# Shaping a nanobody against a SecDF head subdomain protein

The target is a SecDF P1 head subdomain domain-containing protein from Paracoccus.

Target sequence: MSLIRPIIAGAMTLLALVSPAMAETLNLRVTGGQISDSGDTLNVELARQSQRDFATFTQLHVGQRMAIMLDDKVLISPMLRGPIFASSGQLSLPLLLSPEEVVALRDRLGSGKLFLRVTAPAQ

Starting nanobody: EVQLVESGGGLVQAGGFLRLSCELRGSTFSNYVMAWFRQAPGKEREFVAGMNSGSDYAEFVKGRFTISRDNAKSTVYLQMSSLKPEDTAIYFCARSLTNYLISEEIYFKYWGRGTQVTVSS

Predicted structure:
């Protein structure tokens, strides 16, 4: 009779199954940037700590799909094939925003209060 | 306007080699990812190789193909060796909007018209 073992294993399995964290999240602080003349590319400068955090995050999540988000919009969601090093301090990301949204975003880029959110499945 | 112009395709015997070229016009060549994709008749277009300061390759071409770039000429190359009949396809040059390596077709905005590579047995 392995009732104790199934209970313990069931409890551990239940804890794993009921885990509230389905994804890991990283916020990247934007210190500056620009939007291309066509409005289709966002070039952001990351705070130095965010550069380091992004490299670590992407290295830990190689082989998984990551999403980079602006507010509630997914800008890009690639399968990670390797770590991403923003060694120039810049990331270039696609934009698909209305002209009004682009104007609003330009005002935010220099504010020091803009963040990009990165998500990937929990390890 | 951004334009990508491929060249260097042709007919080659199995075991041979070709070098494909792709010139970028109308944009800075800077940090954006440049990539090669290919499409055989009746098949979906597939990633072959991509490059920024580093490089990435599809498994089916590792050790046989080398991607490289010449920033002064705004040109990316695909050196193809040990060619097989299975490599027969239209080869497309593409540029992403990212400065980090990605391989999924949907993230490449600018595309060349393609260059035919035919490998005979």
């Amino acid at each position: 009779m392995s009732l104790i073992r199934p209970i313990i294993a069931g409890a551990m399995t239940l804890l794993a199954l009921v885990s509230p964290a389905m994804a890991e999240t990283l916020n990247l602080r934007v210190t500056g940037g620009q939007i291309s003349d066509s409005g289709d590319t966002l070039n952001v400068e990351l705070a130095r700590q965010s550069q380091r955090d992004f490299a670590t995050f992407t290295q830990l999540h190689v082989g998984q799909r990551m999403a980079i988000m602006l507010d509630d919009k997914v800008l890009i969601s690639p399968m990670l094939r390797g770590p991403i090093f923003a060694s120039s301090g810049q990331l270039s990301l696609p934009l698909l925003l209305s002209p009004e949204e682009v104007v609003a975003l330009r005002d935010r880029l220099g504010s020091g209060k803009l963040f990009l959110r990165v998500t990937a499945p929990a390890q | 306007e951004v334009q990508l112009v491929e060249s260097g395709g042709g007919l080659v015997q199995a075991g041979g080699f070709l070098r494909l070229s792709c010139e970028l016009r109308g944009s800075t060549f800077s940090n954006y990812v440049m990539a090669w994709f290919r499409q055989a008749p009746g098949k979906e277009r597939e990633f072959v190789a991509g490059m920024n300061s580093g490089s990435d390759y599809a498994e089916f071409v590792k050790g046989r193909f080398t991607i490289s770039r010449d920033n002064a000429k705004s040109t990316v190359y695909l050196q193809m060796s040990s060619l097989k009949p299975e490599d027969t396809a239209i080869y497309f040059c593409a540029r992403s909007l990212t400065n980090y390596l990605i391989s999924e077709e949907i993230y490449f905005k600018y595309w060349g018209r393609g260059t035919q590579v035919t490998v005979s047995s």

Residues are numbered sequentially along each chain, not by an antibody scheme. Every structure here, and every gain, loss or tie, is computed rather than measured.

The site combines nonpolar target residues, including I76, P78, I84, L91 and L93, with accessible backbone and the charged D40, R65 and R81. The nanobody meets it mainly through CDR3, while CDR2 reaches target R81. Each round applies replacements to the baseline, the best design so far. Replacements are always in the nanobody, and target residues are marked as such.

## Backbone contacts and their surroundings

Round 1 tries Y32M+E104S. Y32 in CDR1 only grazes the target, whereas E104 in CDR3 forms a salt bridge with target R65 and a hydrogen bond to the backbone of target M79. The variant ranks far worse and cannot be placed reliably on the target. Serine, short and neutral, probably cannot replace the glutamate, although Y32M may contribute.

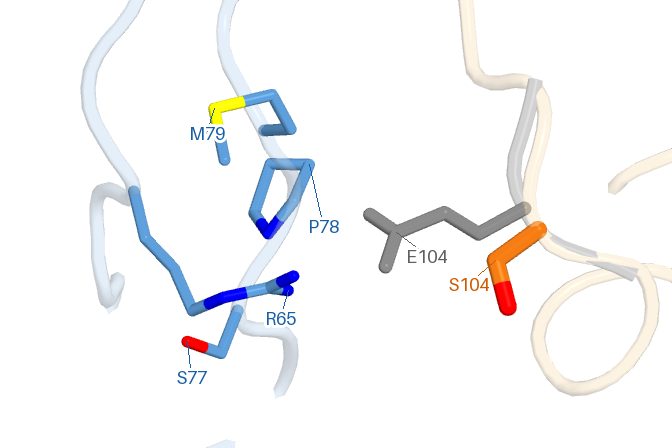
E104S beside target R65 and M79, with the old side chain gray, the new one orange and target residues blue. In every panel, a dashed line is a polar contact in that particular model; the description keeps to bonds found in a majority of the models.

Round 2 makes N99I+S103W in CDR3. N99 hydrogen-bonds to the backbone of target Q90 and S92, and S103 rests against target R81. The pair is predicted to weaken binding greatly, and no dependable pose emerges. An isoleucine side chain cannot form hydrogen bonds, and tryptophan may crowd the arginine.

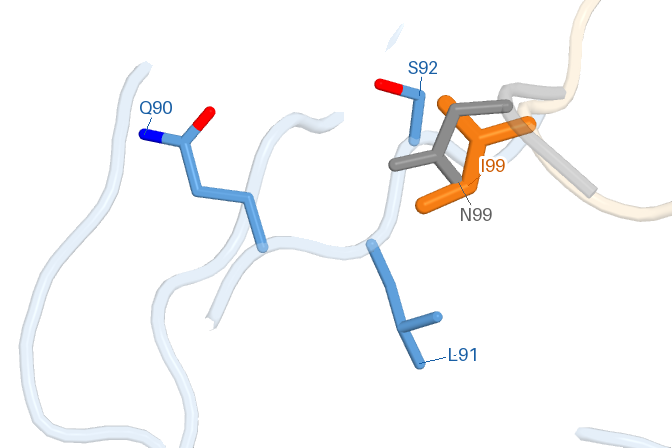
N99I, overlaid on the baseline pose, with target Q90, L91 and S92.

In round 3, D56E+Y57Q+Y107S spans two loops. In CDR2, D56 forms a salt bridge with target R81, and Y57 bonds to that residue through its own backbone. In CDR3, Y107 lies across target I76, S77 and P78 and hydrogen-bonds to the S77 backbone. The set is predicted to be severely damaging, leaving the binding mode uncertain. Losing the ring and reach of Y107 is a plausible cause.

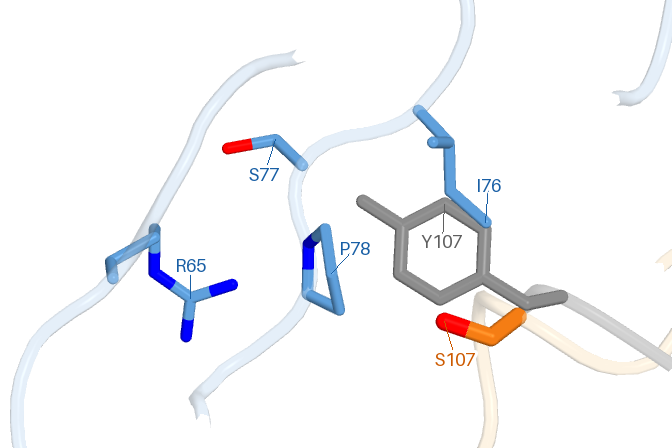
Y107S with target I76, S77 and P78.

Round 4 combines N31D+Y100R+E104P. N31 in CDR1 has no lasting contact, Y100 in CDR3 nestles against target I84, L91 and L93, and E104 pairs with target R65. This design ranks far worse and has no trustworthy pose. Either putting a charge among nonpolar side chains or trading the salt bridge for a rigid proline could explain it.

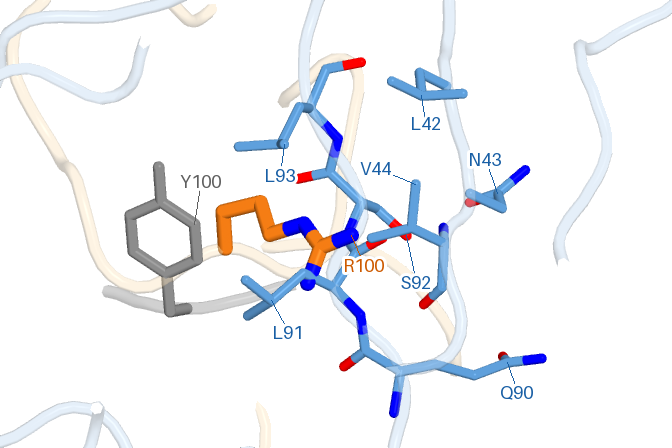
Y100R, overlaid on the baseline pose, near target V44, L91 and L93.

Round 5 tests Y57L+T98S+Y107S. Y57 supplies its backbone bond to target R81, T98 in CDR3 brushes target I76, S92 and P94, and Y107 covers target I76 through P78. The replacements are predicted to destabilize the complex greatly, and its geometry is unresolved. Sharing Y107S with round 3 casts suspicion on that change, but both rounds also replace Y57.

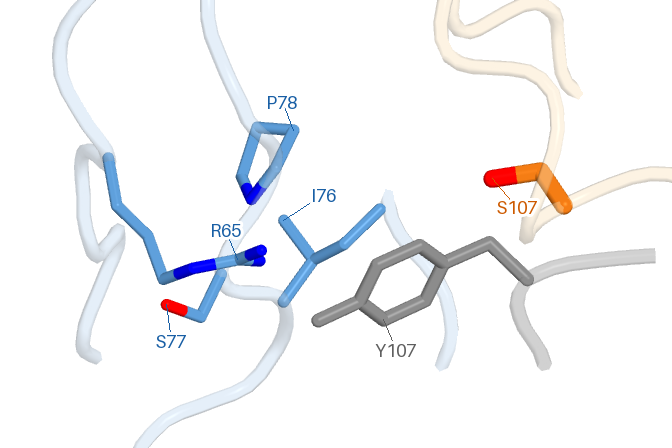
Y107S beside target R65, I76, S77 and P78.

Round 6 shortens two CDR3 side chains with I102T+E104D. I102 contacts target I76 and P78, while E104 reaches target R65 and M79. The result ranks far worse, with no convincing placement. Aspartate keeps the charge but may fall short of its partners, and threonine offers less nonpolar surface.

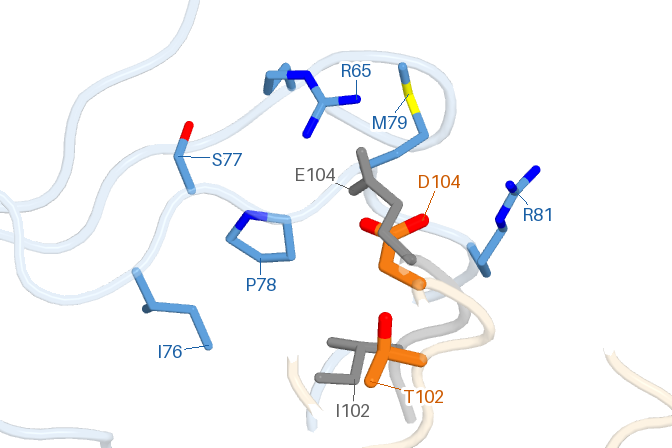
E104D and I102T with target R65, I76, P78 and M79.

## Along CDR3, from target P94 to R81

Round 7 introduces L97I+I102S. L97 sits against target D40 and P94, and I102 against target I76 and P78. Binding is predicted to weaken sharply, and the new contacts cannot be assigned. As in round 6, position 102 turns polar, which may suit its nonpolar neighbors poorly, though neither round isolates the effect.

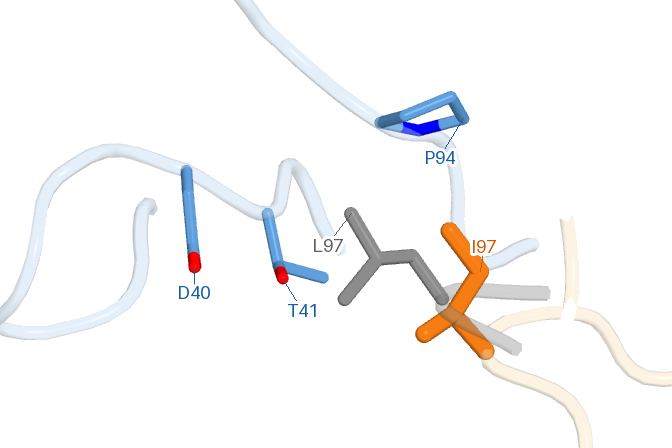
L97I with target D40, T41 and P94.

Round 8, L97Q+Y100S, changes the leucine beside target P94 and the ring against target I84, L91 and L93. It ranks far worse and yields no credible pose. Serine would probably leave the ring's space unfilled, and glutamine may add to the cost.

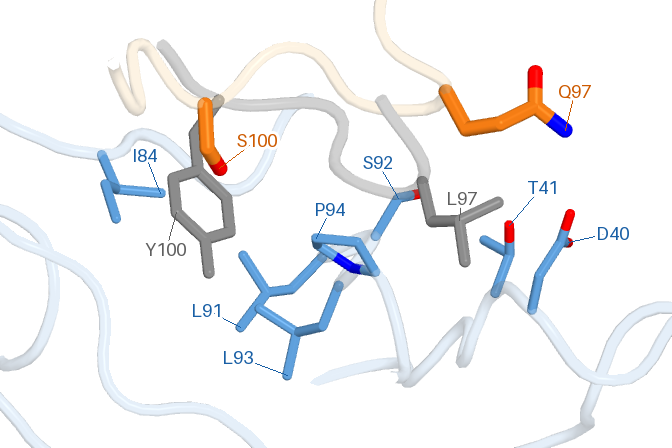
Y100S and L97Q with target D40, I84, L91, L93 and P94.

Round 9 applies N99I+E104N to the side chains that bond to the target backbone at Q90 and S92 and at M79, respectively. The combination is predicted to be highly damaging, and the nanobody's position is again uncertain. The likely reason is that two polar anchors are disturbed together, including the charge facing target R65.

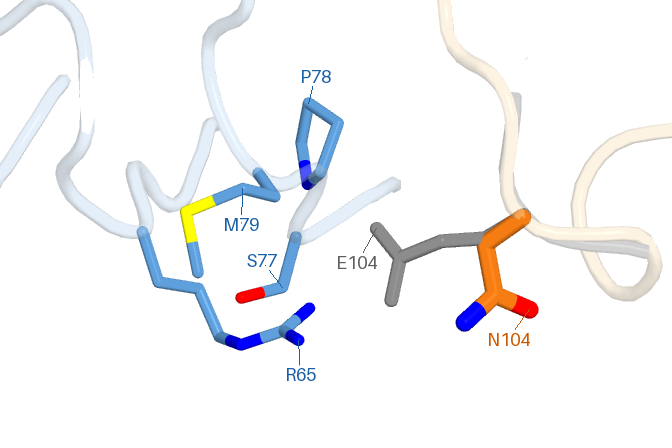
E104N, overlaid on the baseline pose, with target R65 and M79.

Round 10 makes L97K+S103H, where the leucine touches target D40 and P94 and the serine touches target R81. The pair is predicted to be tolerated, ranking about the same, so the starting design remains the baseline. K97 only skims the surface, and H103 keeps contact with target R81. D56 and Y57 lose their hold on that arginine, while Y100 gains contact with target I76 and a hydrogen bond to the backbone of target S92. These shifts may offset one another, suggesting that the CDR2 contacts are not indispensable.

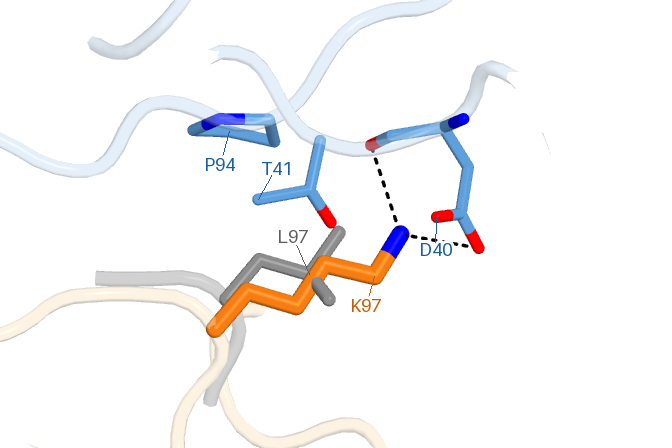
L97K with target D40, T41 and P94.

## The nonpolar patch and its rim

Round 11 pairs Y100F+I102P. The tyrosine meets target I84, L91 and L93, and the isoleucine meets target I76 and P78. The variant ranks worse. F100 keeps the ring's contacts and adds target I76, but P102 scarcely reaches target P78. Lost packing or a constrained backbone makes proline the likelier liability.

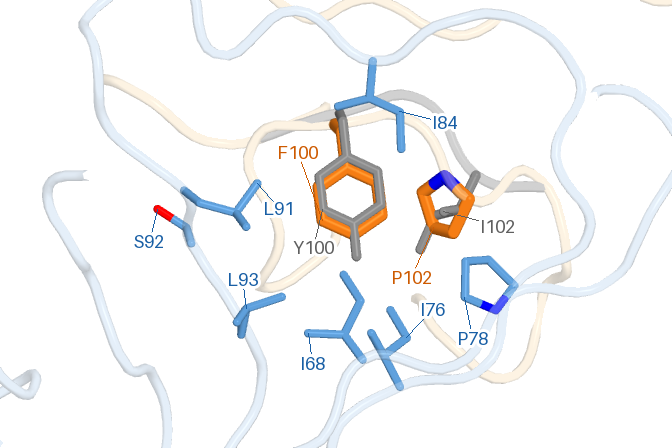
Y100F and I102P with target I76, P78, I84, L91 and L93.

Round 12 pairs Y100F+I106E, changing the same tyrosine and a CDR3 isoleucine with no persistent target contact. This is predicted to be advantageous, and both replacements enter the baseline. F100 contacts target I76, I84, L91 and L93, a nonpolar setting that may prefer a ring without a hydroxyl. E106 makes no steady contact, so the interface does not explain any part it plays. Neither replacement can be credited alone.

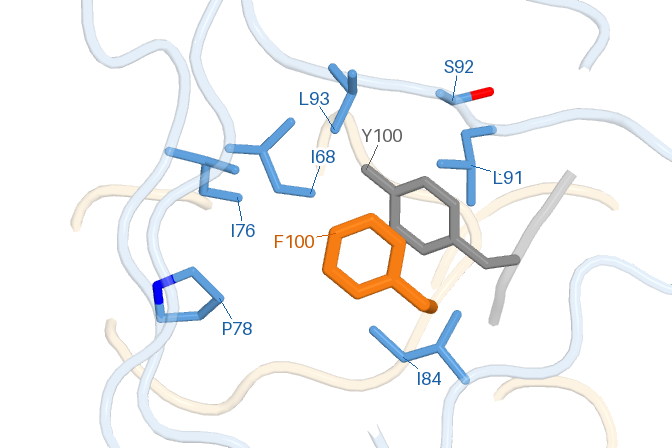
Y100F among target I76, I84, L91 and L93.

Round 13 adds L97Y+N99D+K109M. In the new baseline, L97 touches target P94, N99 bonds to the backbone of target Q90 and S92, and K109 in CDR3 forms a salt bridge with target D40. The trio is predicted to destabilize the complex greatly. Y97 still meets target P94, but D99 loses the bond to target Q90, and M109 cannot form the salt bridge. Both losses may matter: aspartate lacks the amide's hydrogen-bond donor, and methionine lacks the charge.

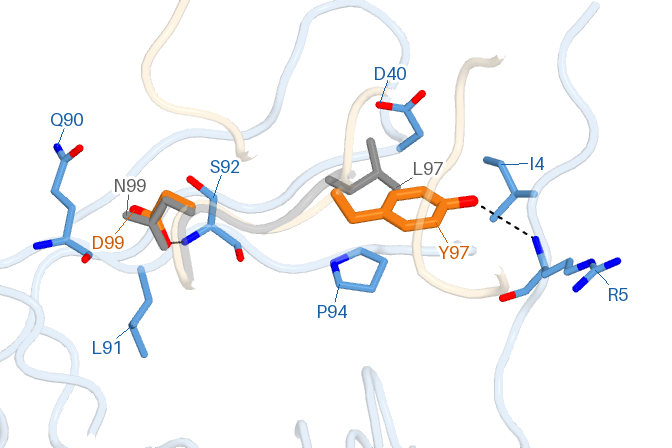
L97Y and N99D with target D40, Q90, S92 and P94.

Round 14 alters consecutive CDR3 residues with L101I+I102V+S103V. L101 has no steady target partner, I102 now rests on target P78, and S103 only brushes target R81. The design ranks better and becomes the baseline. I101 still lacks a partner, V102 retains target P78, and V103 settles against target R81, although Y107 loses contact with target P78. Valine may fit the nonpolar stem of the arginine better than serine does, but the replacements are not tested separately.

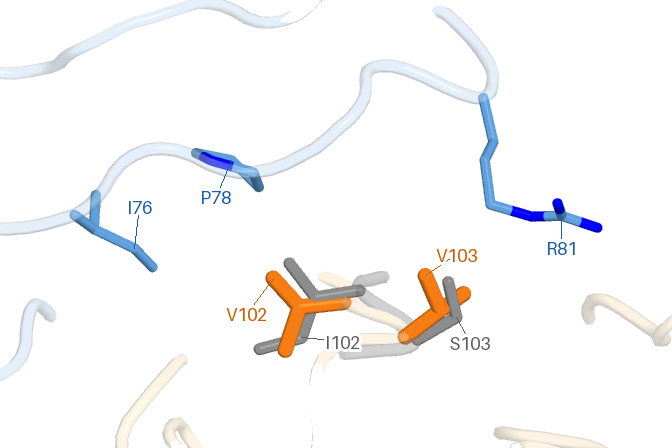
I102V and S103V with target I76, P78 and R81.

Round 15 tries L97I+F100N, replacing the leucine on target P94 and the ring on target I76, I84, L91 and L93. It is predicted to weaken binding greatly, and no reliable pose remains. A small polar amide probably substitutes poorly for the ring, though L97I also appears in round 7 and may share the blame.

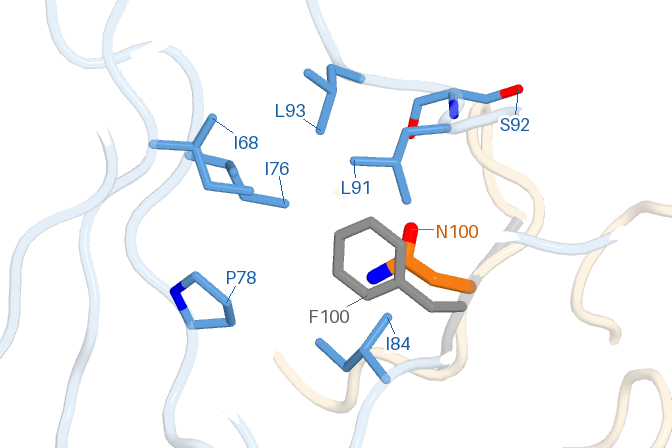
F100N, overlaid on the baseline pose, with target I76, I84, L91 and L93.

Round 16 makes D56Y+T98K+V103Q. D56 and V103 both contact target R81, the former with a salt bridge, while T98 lightly touches target I76, S92 and P94. The variant ranks far worse, and its placement is uncertain. Disturbing both partners of the arginine may be costly, as may fitting a long, charged lysine near nonpolar surface.

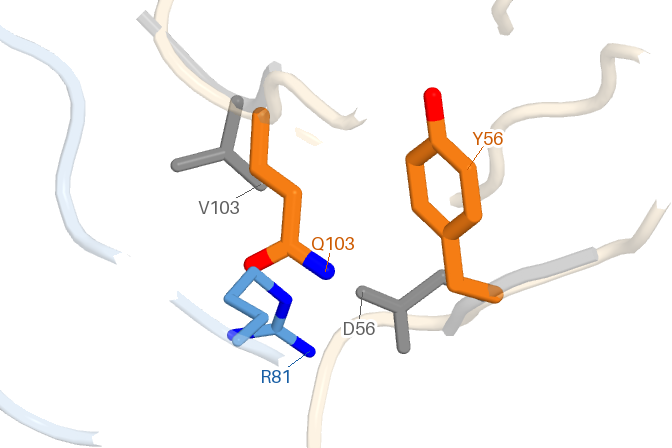
V103Q and D56Y, overlaid on the baseline pose, with target R81.

## The interface as a whole

The best design comes from round 14. It carries Y100F+L101I+I102V+S103V+I106E, ranks far better than the start and has a confidently predicted interface.

Final nanobody: EVQLVESGGGLVQAGGFLRLSCELRGSTFSNYVMAWFRQAPGKEREFVAGMNSGSDYAEFVKGRFTISRDNAKSTVYLQMSSLKPEDTAIYFCARSLTNFIVVEEEYFKYWGRGTQVTVSS

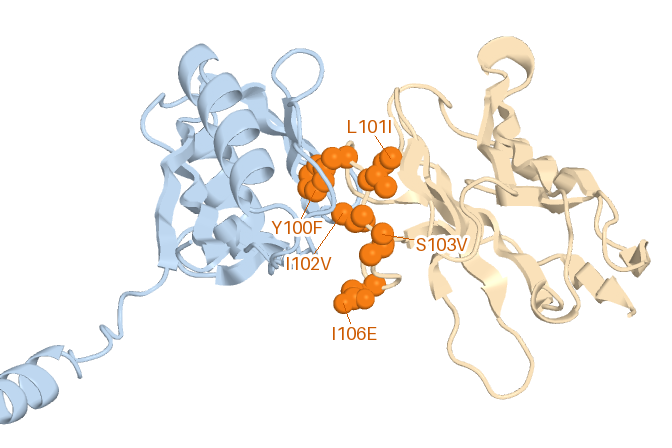
The final complex, with the target pale blue, the nanobody pale orange and side chains that differ from the start as orange spheres.

The predictions favor a CDR3 that combines nonpolar packing with well-placed polar groups. The packing comes from an aromatic ring at 100 against target I76, I84, L91 and L93, an aliphatic side chain at 102 against target P78, and, in the best design, valine at 103 against target R81. N99, E104 and Y107 hydrogen-bond to the target backbone, while E104, K109 and D56 of CDR2 complement target R65, D40 and R81, respectively.

Because every round changes several residues, preferences at single positions remain inferences. Positions 101 and 106 appear to have room for change, as do 97 and 103 in some combinations. The predictions argue against small polar or charged residues at 100, polar residues or proline at 102, a shorter side chain at 104 or 107, and giving up the amide at 99 or the positive charge at 109.